Mutating a minibinder against a Streptomyces ASCH domain-containing protein

The target is an ASCH domain-containing protein from Streptomyces, with this sequence: MTAWERFNNRVLSITPAEPGWQVHVEHRTVTPTESRVDEEHLYPVVTWALVESEGRSGETSTHVEPVFYDESALRNATEYRRIFSDPAPAPGEPKLLVHIELRQP

The starting minibinder has this sequence: SNQLRQAIRAILERLINRAVIGDEKNRKQVLRLKVEVRLLKEAGGGEGEGERQAEIARKEREIQILKRIIARIKQALARLRAALAAV

Co-folded model of the target and the binder:
Amino acid sequence: MTAWERFNNRVLSITPAEPGWQVHVEHRTVTPTESRVDEEHLYPVVTWALVESEGRSGETSTHVEPVFYDESALRNATEYRRIFSDPAPAPGEPKLLVHIELRQP
Amino acid sequence: SNQLRQAIRAILERLINRAVIGDEKNRKQVLRLKVEVRLLKEAGGGEGEGERQAEIARKEREIQILKRIIARIKQALARLRAALAAV
């Protein structure tokens, strides 16, 4: 994540999550003809983060995201996607996308 | 003292951040190498089969090296975070 991206998405507050909530994370390779899951993980949700994001036109919005420990660091879902995705790879290379889905206890 | 404690905390936080960034780079490279290996394996036989298999072997070796580095970074992070908690 670049410094600009971190500046344009910020955590306003956090609150503890109830036990049992998880995120299901899929790392996918996507081509015009197929989508394949390369890795998947289940991580426990630690907190809920209220995240402010800024759109391309300068408008702001807020939403709630899970914060989970991915074996290396605590990350919210937006941060995780930005770190581990490569949606605009070099020509001829497949896209690397991250899909994240909440799982209720 | 408070000043010494704060300096130690700042150093540990900096080291943790550098290790996290290194972990991110290495994990992303492993994912990319896995995709490259799959694409090479899915290519058919034909001319260059020996070169293709050698390239697969090199990439698989690099994946294993990176996985060891990632494991060492996780161990370092655990030690750094324990040290930070003790400050």
């Amino acid at each position: 994540m670049t410094a600009w991206e971190r500046f344009n998405n910020r955590v306003l507050s956090i609150t503890p999550a109830e036990p049992g909530w998880q995120v299901h994370v899929e790392h996918r390779t996507v081509t015009p003809t197929e989508s394949r899951v390369d890795e998947e993980h289940l991580y426990p949700v630690v907190t809920w983060a209220l995240v402010e994001s800024e759109g391309r036109s300068g408008e702001t919005s807020t939403h709630v995201e899970p914060v989970f420990y991915d074996e290396s660091a605590l990350r919210n879902a937006t941060e995780y996607r930005r770190i581990f995705s490569d949606p605009a790879p070099a020509p001829g290379e497949p896209k690397l996308l991250v899909h994240i889905e909440l799982r209720q206890p | 003292s408070n000043q010494l404690r704060q300096a130690i905390r700042a150093i540990l936080e900096r080291l943790i951040n550098r290790a996290v960034i290194g972990d991110e780079k290495n994990r992303k490279q492993v994912l990319r190498l896995k995709v490259e290996v799959r694409l090479l394996k899915e290519a058919g036989g034909g001319e260059g089969e020996g070169e293709r298999q050698a390239e697969i072997a090199r990439k698989e070796r690099e994946i294993q090296i990176l996985k060891r580095i990632i494991a060492r970074i996780k161990q370092a992070l655990a030690r750094l975070r324990a040290a930070l908690a003790a400050v």

All structures and outcomes described here are model predictions, and none comes from an experiment.

Trial 1 changes V to K at position 20, in the binder's first helix, and L to G at position 77, in its second. V20 rests against A73 and L77 against S72, neighbours in a target loop. The variant underperforms the starting design in silico by a wide margin, and it has no reliable placement on the target. Lysine brings a charge to a small nonpolar contact, while glycine removes a side chain and tends to loosen a helix, so either could be responsible.

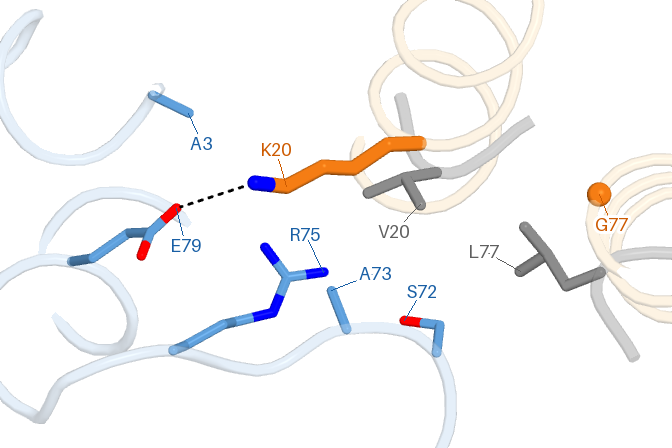
V to K at position 20 and L to G at position 77 are shown near target S72, A73 and R75, with old side chains in gray, new ones in orange and target residues in blue. Here and below, any dashes link polar atoms that lie close in one sampled model; the text follows the consensus of the predictions, so the two can differ.

Trial 2 changes R to G at position 38, in the first helix. This arginine hydrogen bonds to target T29, forms a salt bridge with target D38 and lies against target R36, which shares its positive charge. Predicted affinity is much lower, and the binding mode becomes uncertain. Glycine can replace none of these interactions, and the mutation also takes a positive charge from a binder that faces several acidic target residues.

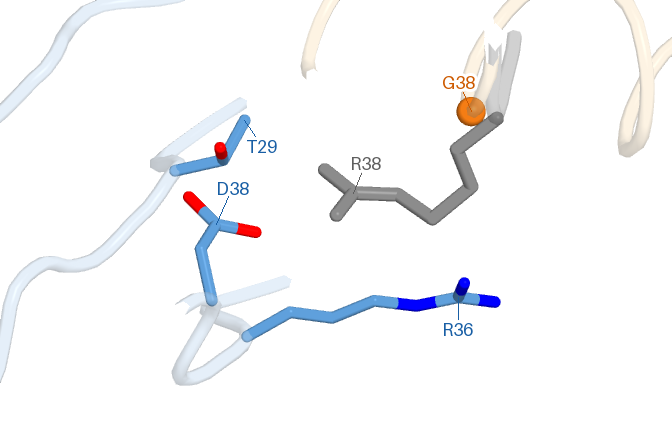
R to G at position 38 is overlaid on the parent's pose beside target T29, R36 and D38.

Trial 3 makes the same R to G mutation at position 38 together with E to Q at position 36. Binder E36, also in the first helix, has no consistent contact with the target. The pair outperforms the starting design in silico and becomes the parent sequence. Q36 makes no lasting contact either, and G38 only grazes target R36. Elsewhere, binder K28 now packs against target I83, and binder K34 lies against target D38 and hydrogen bonds to its backbone.

Since only position 36 separates trials 2 and 3, the glutamine accounts for the difference between them, although it has no contact to explain why. One possibility is that removing an acid offsets the lost arginine and restores the binder's net charge. Evidently the contacts of binder R38 are dispensable in the right background.

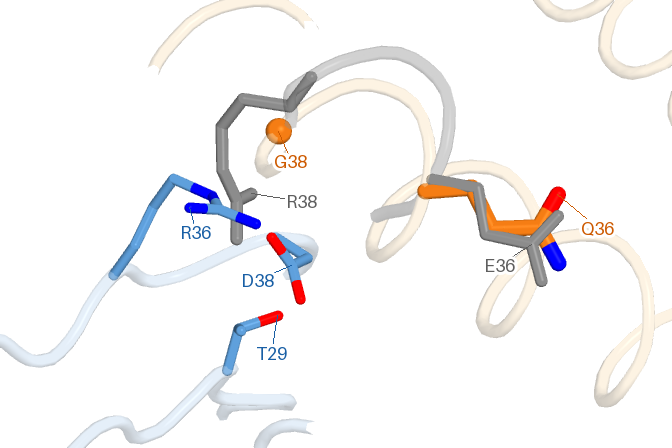
R to G at position 38 and E to Q at position 36 are shown with target T29, R36 and D38.

Trial 4 changes G to D at position 22, a first-helix site with no regular target contact. The mutation is predicted to be deleterious. D22 also stays out of contact, so the interface offers no direct explanation. An added negative charge may be unfavorable here, which would agree with the charge reading of trial 3.

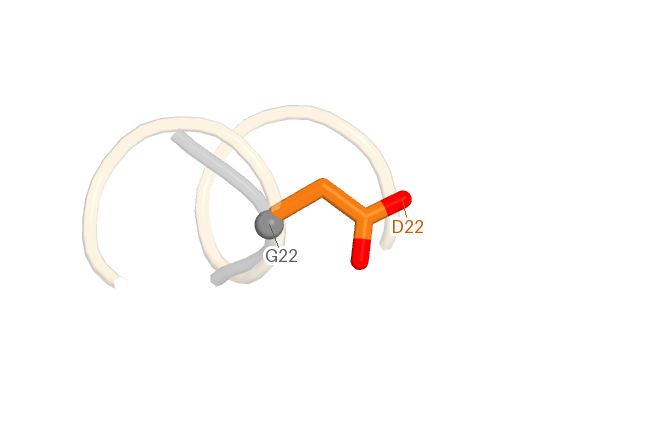
G to D at position 22 is shown, with no target residue near enough to be drawn.

Trial 5 changes K to H at position 34, in the first helix. The lysine lies along D38 and E39 on a target strand, with a hydrogen bond to the backbone of the former and a salt bridge to the latter. The variant ranks far worse than the parent sequence, and no dependable complex is predicted. Histidine is shorter, stiffer and mostly uncharged at neutral pH, so it probably cannot serve this acidic patch as lysine does.

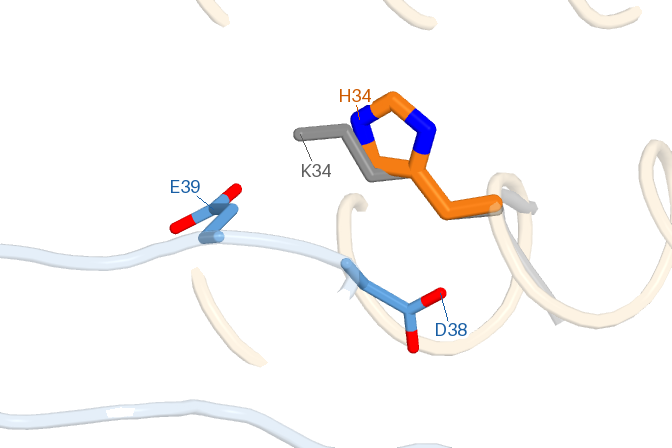
K to H at position 34 is overlaid on the parent's pose next to target D38 and E39.

Trial 6 changes D to N at position 23 and R to K at position 81. From the first helix, D23 hydrogen bonds to target S72, and from the second, R81 hydrogen bonds to that serine's backbone. The result is expected to be a much weaker binder, with an unresolved position on the target. Both mutations look conservative, but asparagine lacks aspartate's charge and lysine lacks arginine's reach and broad hydrogen-bonding group. The loop may demand precise geometry, though the loss cannot be assigned to either mutation.

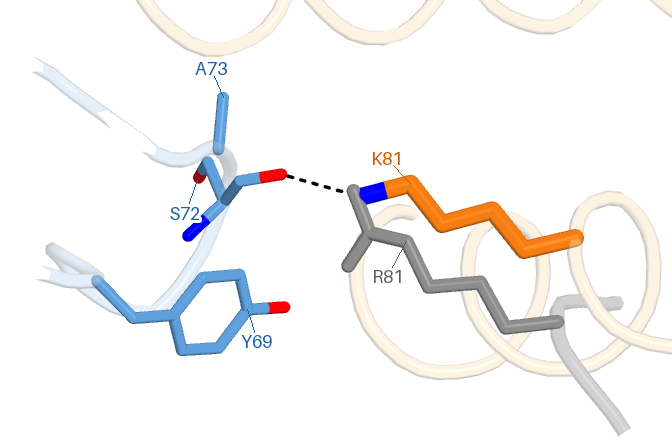
R to K at position 81 is shown near target Y69, S72 and A73.

Trial 7 changes E to L at position 24 and L to Y at position 77. E24, in the first helix, forms a salt bridge with target R75 and packs against both it and I83, while L77 touches target S72. Predicted affinity falls sharply, and the variant finds no convincing pose. Leucine cannot pair with the arginine's charge, and tyrosine may be too bulky beside the loop. Either or both could contribute.

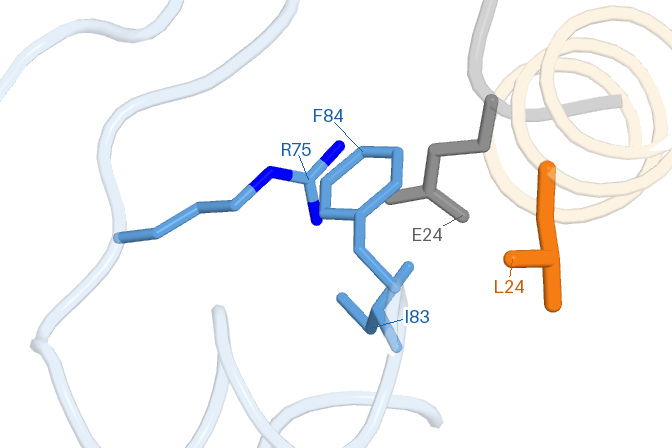
E to L at position 24 is shown with target R75, I83 and F84.

Trial 8 changes L to V at position 39 and R to M at position 81. Binder L39, in the first helix, sits against the target loop residue P94, and R81 bonds to the backbone of target S72. This combination is predicted to be strongly deleterious and leaves the docking in doubt. Methionine cannot donate the arginine's hydrogen bond, while valine is shorter than leucine and less suited to a helix. Their separate effects are unknown.

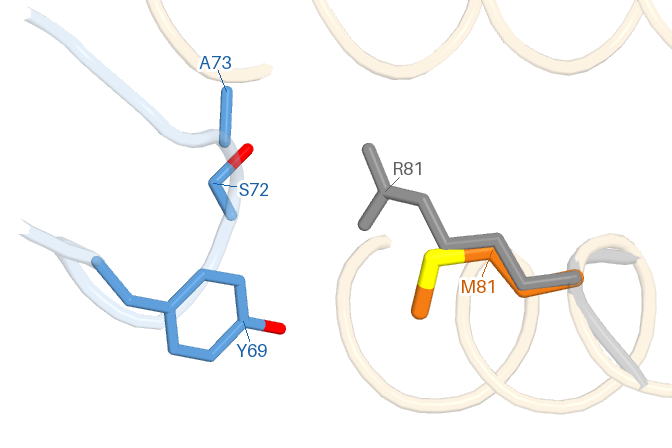
R to M at position 81 is overlaid on the parent's pose near target Y69, S72 and A73.

Trial 9 changes K to R at position 28 and I to R at position 65. K28, in the first helix, packs against I83 and F84 on a target helix, whereas I65, in the second, has no persistent target contact. The variant ranks better and takes over as the parent sequence. R28 retains the contact with F84 but not with I83, and R65 remains clear of the target. Arginine's flat, charged end may sit well against the aromatic ring, or the extra positive charge at position 65 may help from a distance. The contacts do not settle which matters.

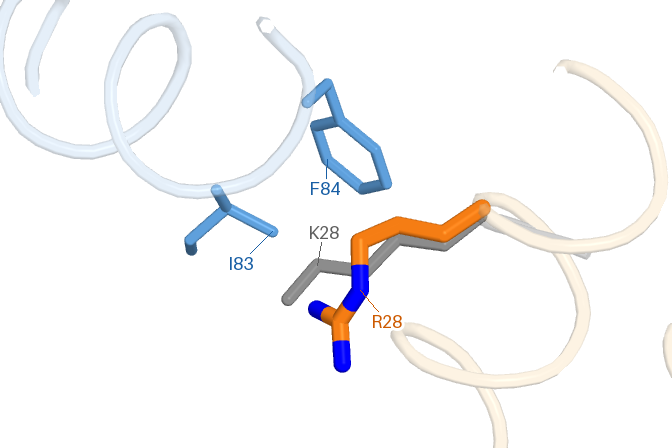
K to R at position 28 is shown beside target I83 and F84.

Trial 10 changes V to T at position 35 and L to T at position 77. V35, in the first helix, nestles against target T29, P94 and L96, and L77 meets target S72. The pair underperforms severely in silico, with no trustworthy pose. Threonine would put a hydroxyl into largely nonpolar surroundings at position 35 and shorten the side chain at position 77, and either might unsettle the interface.

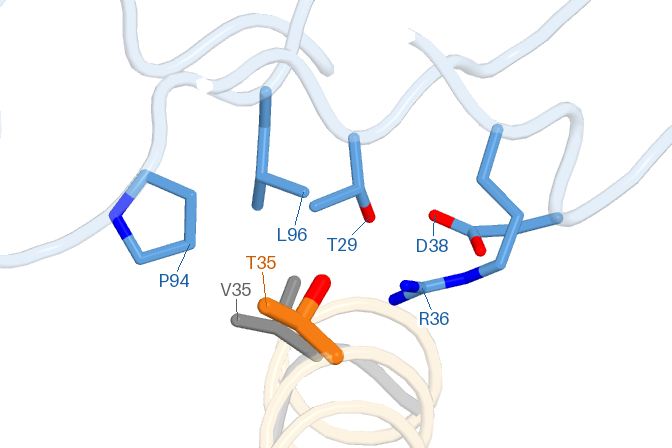
V to T at position 35 is overlaid on the parent's pose among target T29, R36, D38, P94 and L96.

Trial 11 changes V to A at position 35, the valine that contacts target T29, P94 and L96. Predicted affinity is higher, and this variant is now the parent sequence. A35 still packs against T29 and P94 but no longer reaches L96, and its backbone gains a hydrogen bond to target R36. Binder K34 loses its bond to the backbone of target D38. Alanine favors helices, and its small size may let this helix settle closer to the target, which could outweigh the lost contacts.

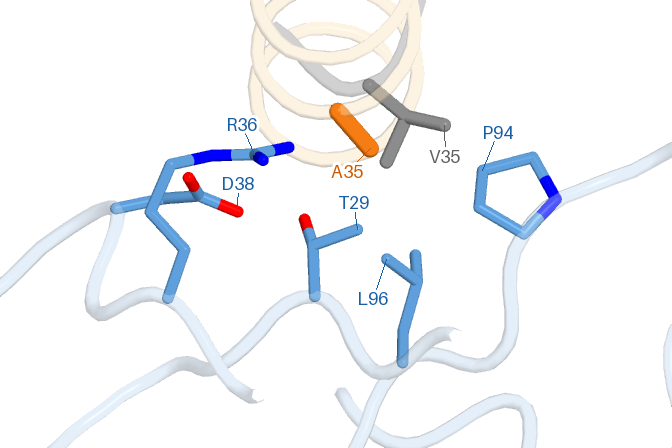
V to A at position 35 is shown among target T29, R36, D38, P94 and L96.

Trial 12 changes L to F at position 31 and R to A at position 81. L31, in the first helix, packs against target H27, E39 and F84, and R81 supplies its hydrogen bond to the backbone of target S72. The variant is expected to be a weaker binder than the parent sequence. F31 keeps H27 but trades E39 and F84 for target R28 and L96, while A81 falls out of steady contact. A poorer fit of the larger ring and the missing hydrogen bond are both plausible causes.

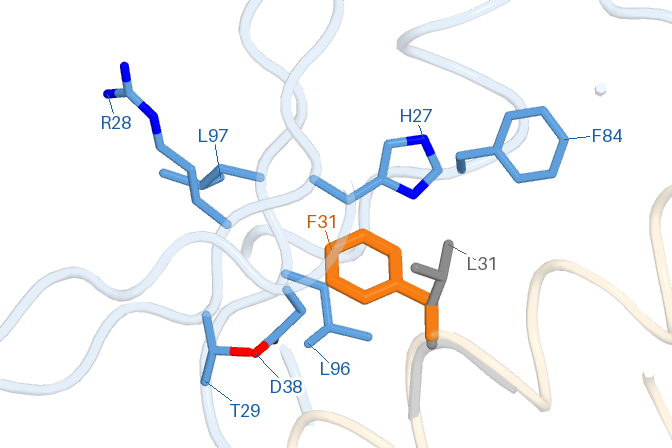
L to F at position 31 is shown with nearby target residues including H27, R28, F84 and L96.

Trial 13 changes R to Q at position 27 and R to F at position 81. Binder R27, in the first helix, hydrogen bonds to target Y43 and Y80, forms a salt bridge with D70 and packs against F84, despite lying near the similarly charged R75. R81 bonds to the backbone of target S72. The variant ranks far worse, and its placement is unclear. Glutamine is too short and neutral to be likely to reproduce that network, and phenylalanine offers no side-chain hydrogen bond, so both mutations are suspect.

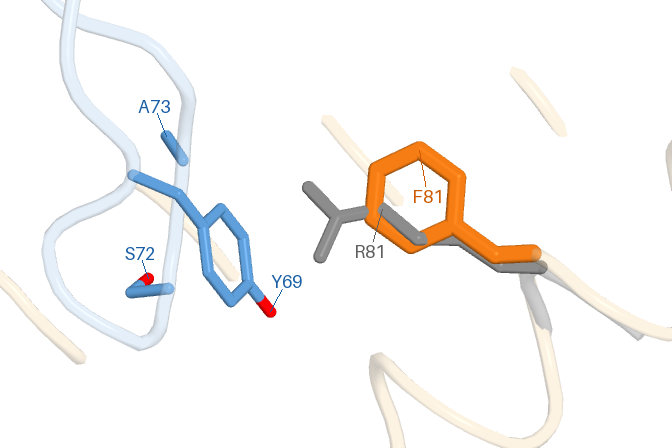
R to F at position 81 is overlaid on the parent's pose near target Y69, S72 and A73.

Trial 14 changes G to Y at position 38, where the glycine just brushes target R36. The mutation is predicted to be neutral, and the parent sequence is kept. Y38 packs against target E34 and R36 and hydrogen bonds to E34, while binder K34 stops packing against target D38. The gains and the loss may cancel, a reminder that new contacts need not raise predicted affinity.

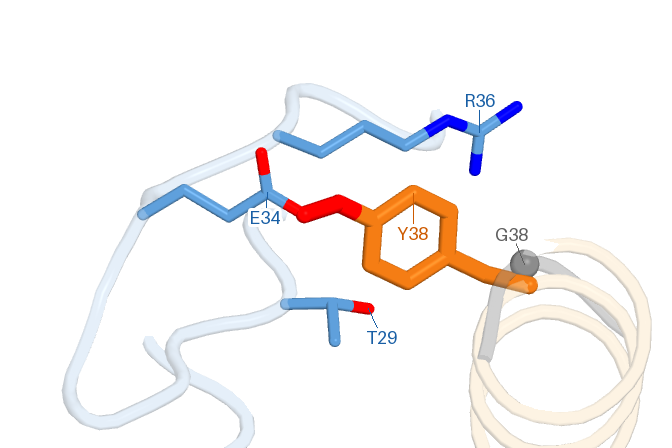
G to Y at position 38 is shown with target T29, E34 and R36.

Trial 15 changes R to Q at position 28, where the binder's arginine lies against target F84. The variant falls far behind the parent sequence in silico and lacks a well-defined pose. Lysine and arginine both support a predicted complex here, so a long, positively charged side chain seems to matter, perhaps through attraction to the aromatic ring or to nearby target D86.

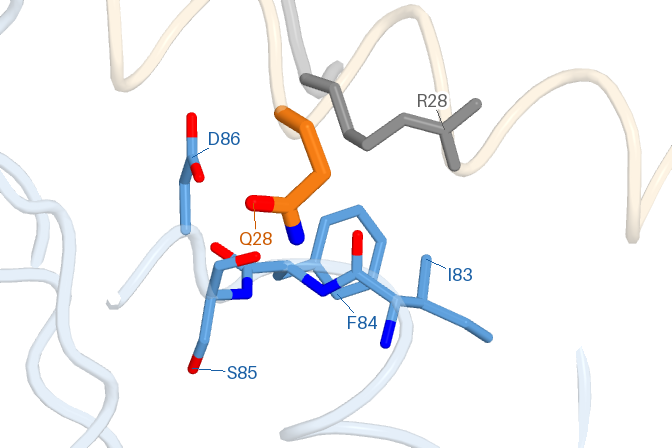
R to Q at position 28 is overlaid on the parent's pose beside target I83, F84, S85 and D86.

Trial 16 changes E to V at position 24 and R to Q at position 27. Binder E24 pairs with target R75 and touches I83, and binder R27 engages target Y43, D70, Y80 and F84. Predicted affinity drops steeply, with no credible docking. Neither replacement can form a salt bridge, which is a likely reason. The result agrees with trials 7 and 13, but neither position has been mutated alone.

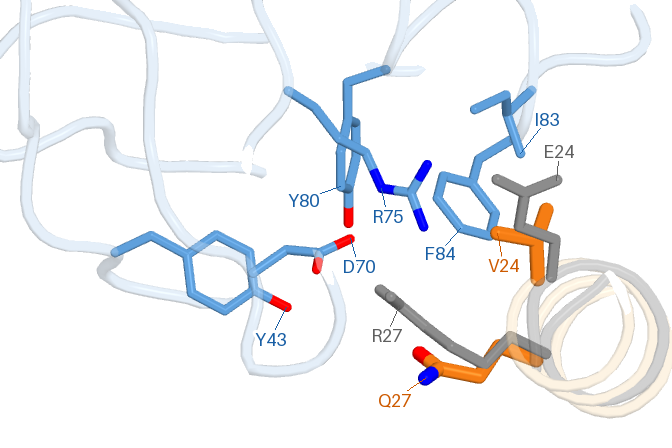
R to Q at position 27 and E to V at position 24 are overlaid on the parent's pose among target Y43, D70, R75, Y80, I83 and F84.

Trial 17 changes L to Y at position 39 and L to Q at position 77. These binder leucines contact target P94 and S72, respectively. The variant ranks about level with the parent sequence and is not carried forward. Y39 leaves P94 and only skims target R36, while Q77 keeps the packing against S72 and adds a hydrogen bond to it. Binder D23 now lies near the like charge of target D70, and binder R27 is no longer close to target R75. Glutamine's unbranched, polar side chain may suit the serine, though opposing effects could be hidden in this pair.

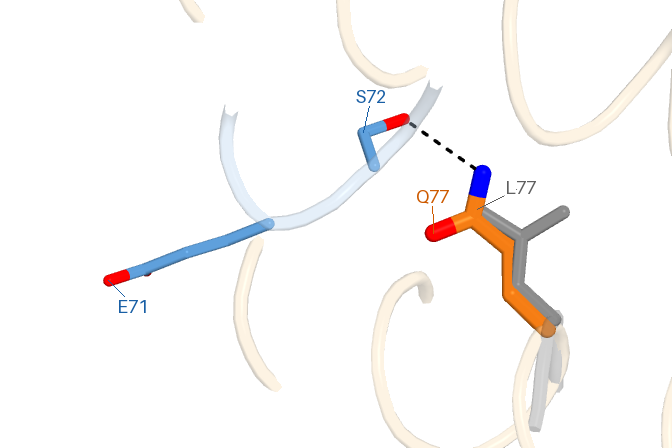
L to Q at position 77 is shown next to target E71 and S72.

The best design overall is the one from trial 11, which ranks far better than the start and has a confidently predicted interface. It carries K to R at position 28, V to A at 35, E to Q at 36, R to G at 38 and I to R at 65: SNQLRQAIRAILERLINRAVIGDEKNRRQVLRLKAQVGLLKEAGGGEGEGERQAEIARKEREIQRLKRIIARIKQALARLRAALAAV

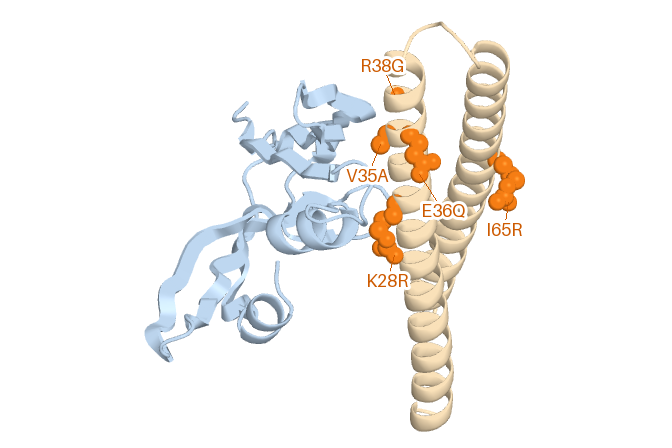
The final complex is shown with the target in pale blue, the binder in pale orange and the side chains that differ from the start as orange spheres.

Against this target, the predictions favor a first helix that presents long, positively charged side chains and a small nonpolar one. The clearest evidence supports lysine at binder position 34 for target D38 and E39, arginine or lysine at 28 for target F84, and alanine at 35 for target T29 and P94. Histidine at 34 and glutamine at 28 are each predicted to be very costly.

Paired mutations give less certain support for keeping binder R27 among target Y43, D70, Y80 and F84, an acid at 24 opposite target R75, and leucine at 31 against target H27, E39 and F84. At the target loop from D70 to A73, the favored binder residues are V20 for nonpolar packing, D23 and R81 for hydrogen bonds, and leucine or possibly glutamine at 77. Binder K74 also forms a salt bridge with target E71, but is untested.

Binder position 38 accepts glycine or tyrosine when glutamine occupies position 36, and position 39 may also have some latitude. Away from the contacts, the predictions lean toward removing acids or adding positive charge. They argue against aspartate at binder position 22, and against stripping charge or hydrogen bonds from positions 23, 24, 27, 28, 34 and 81.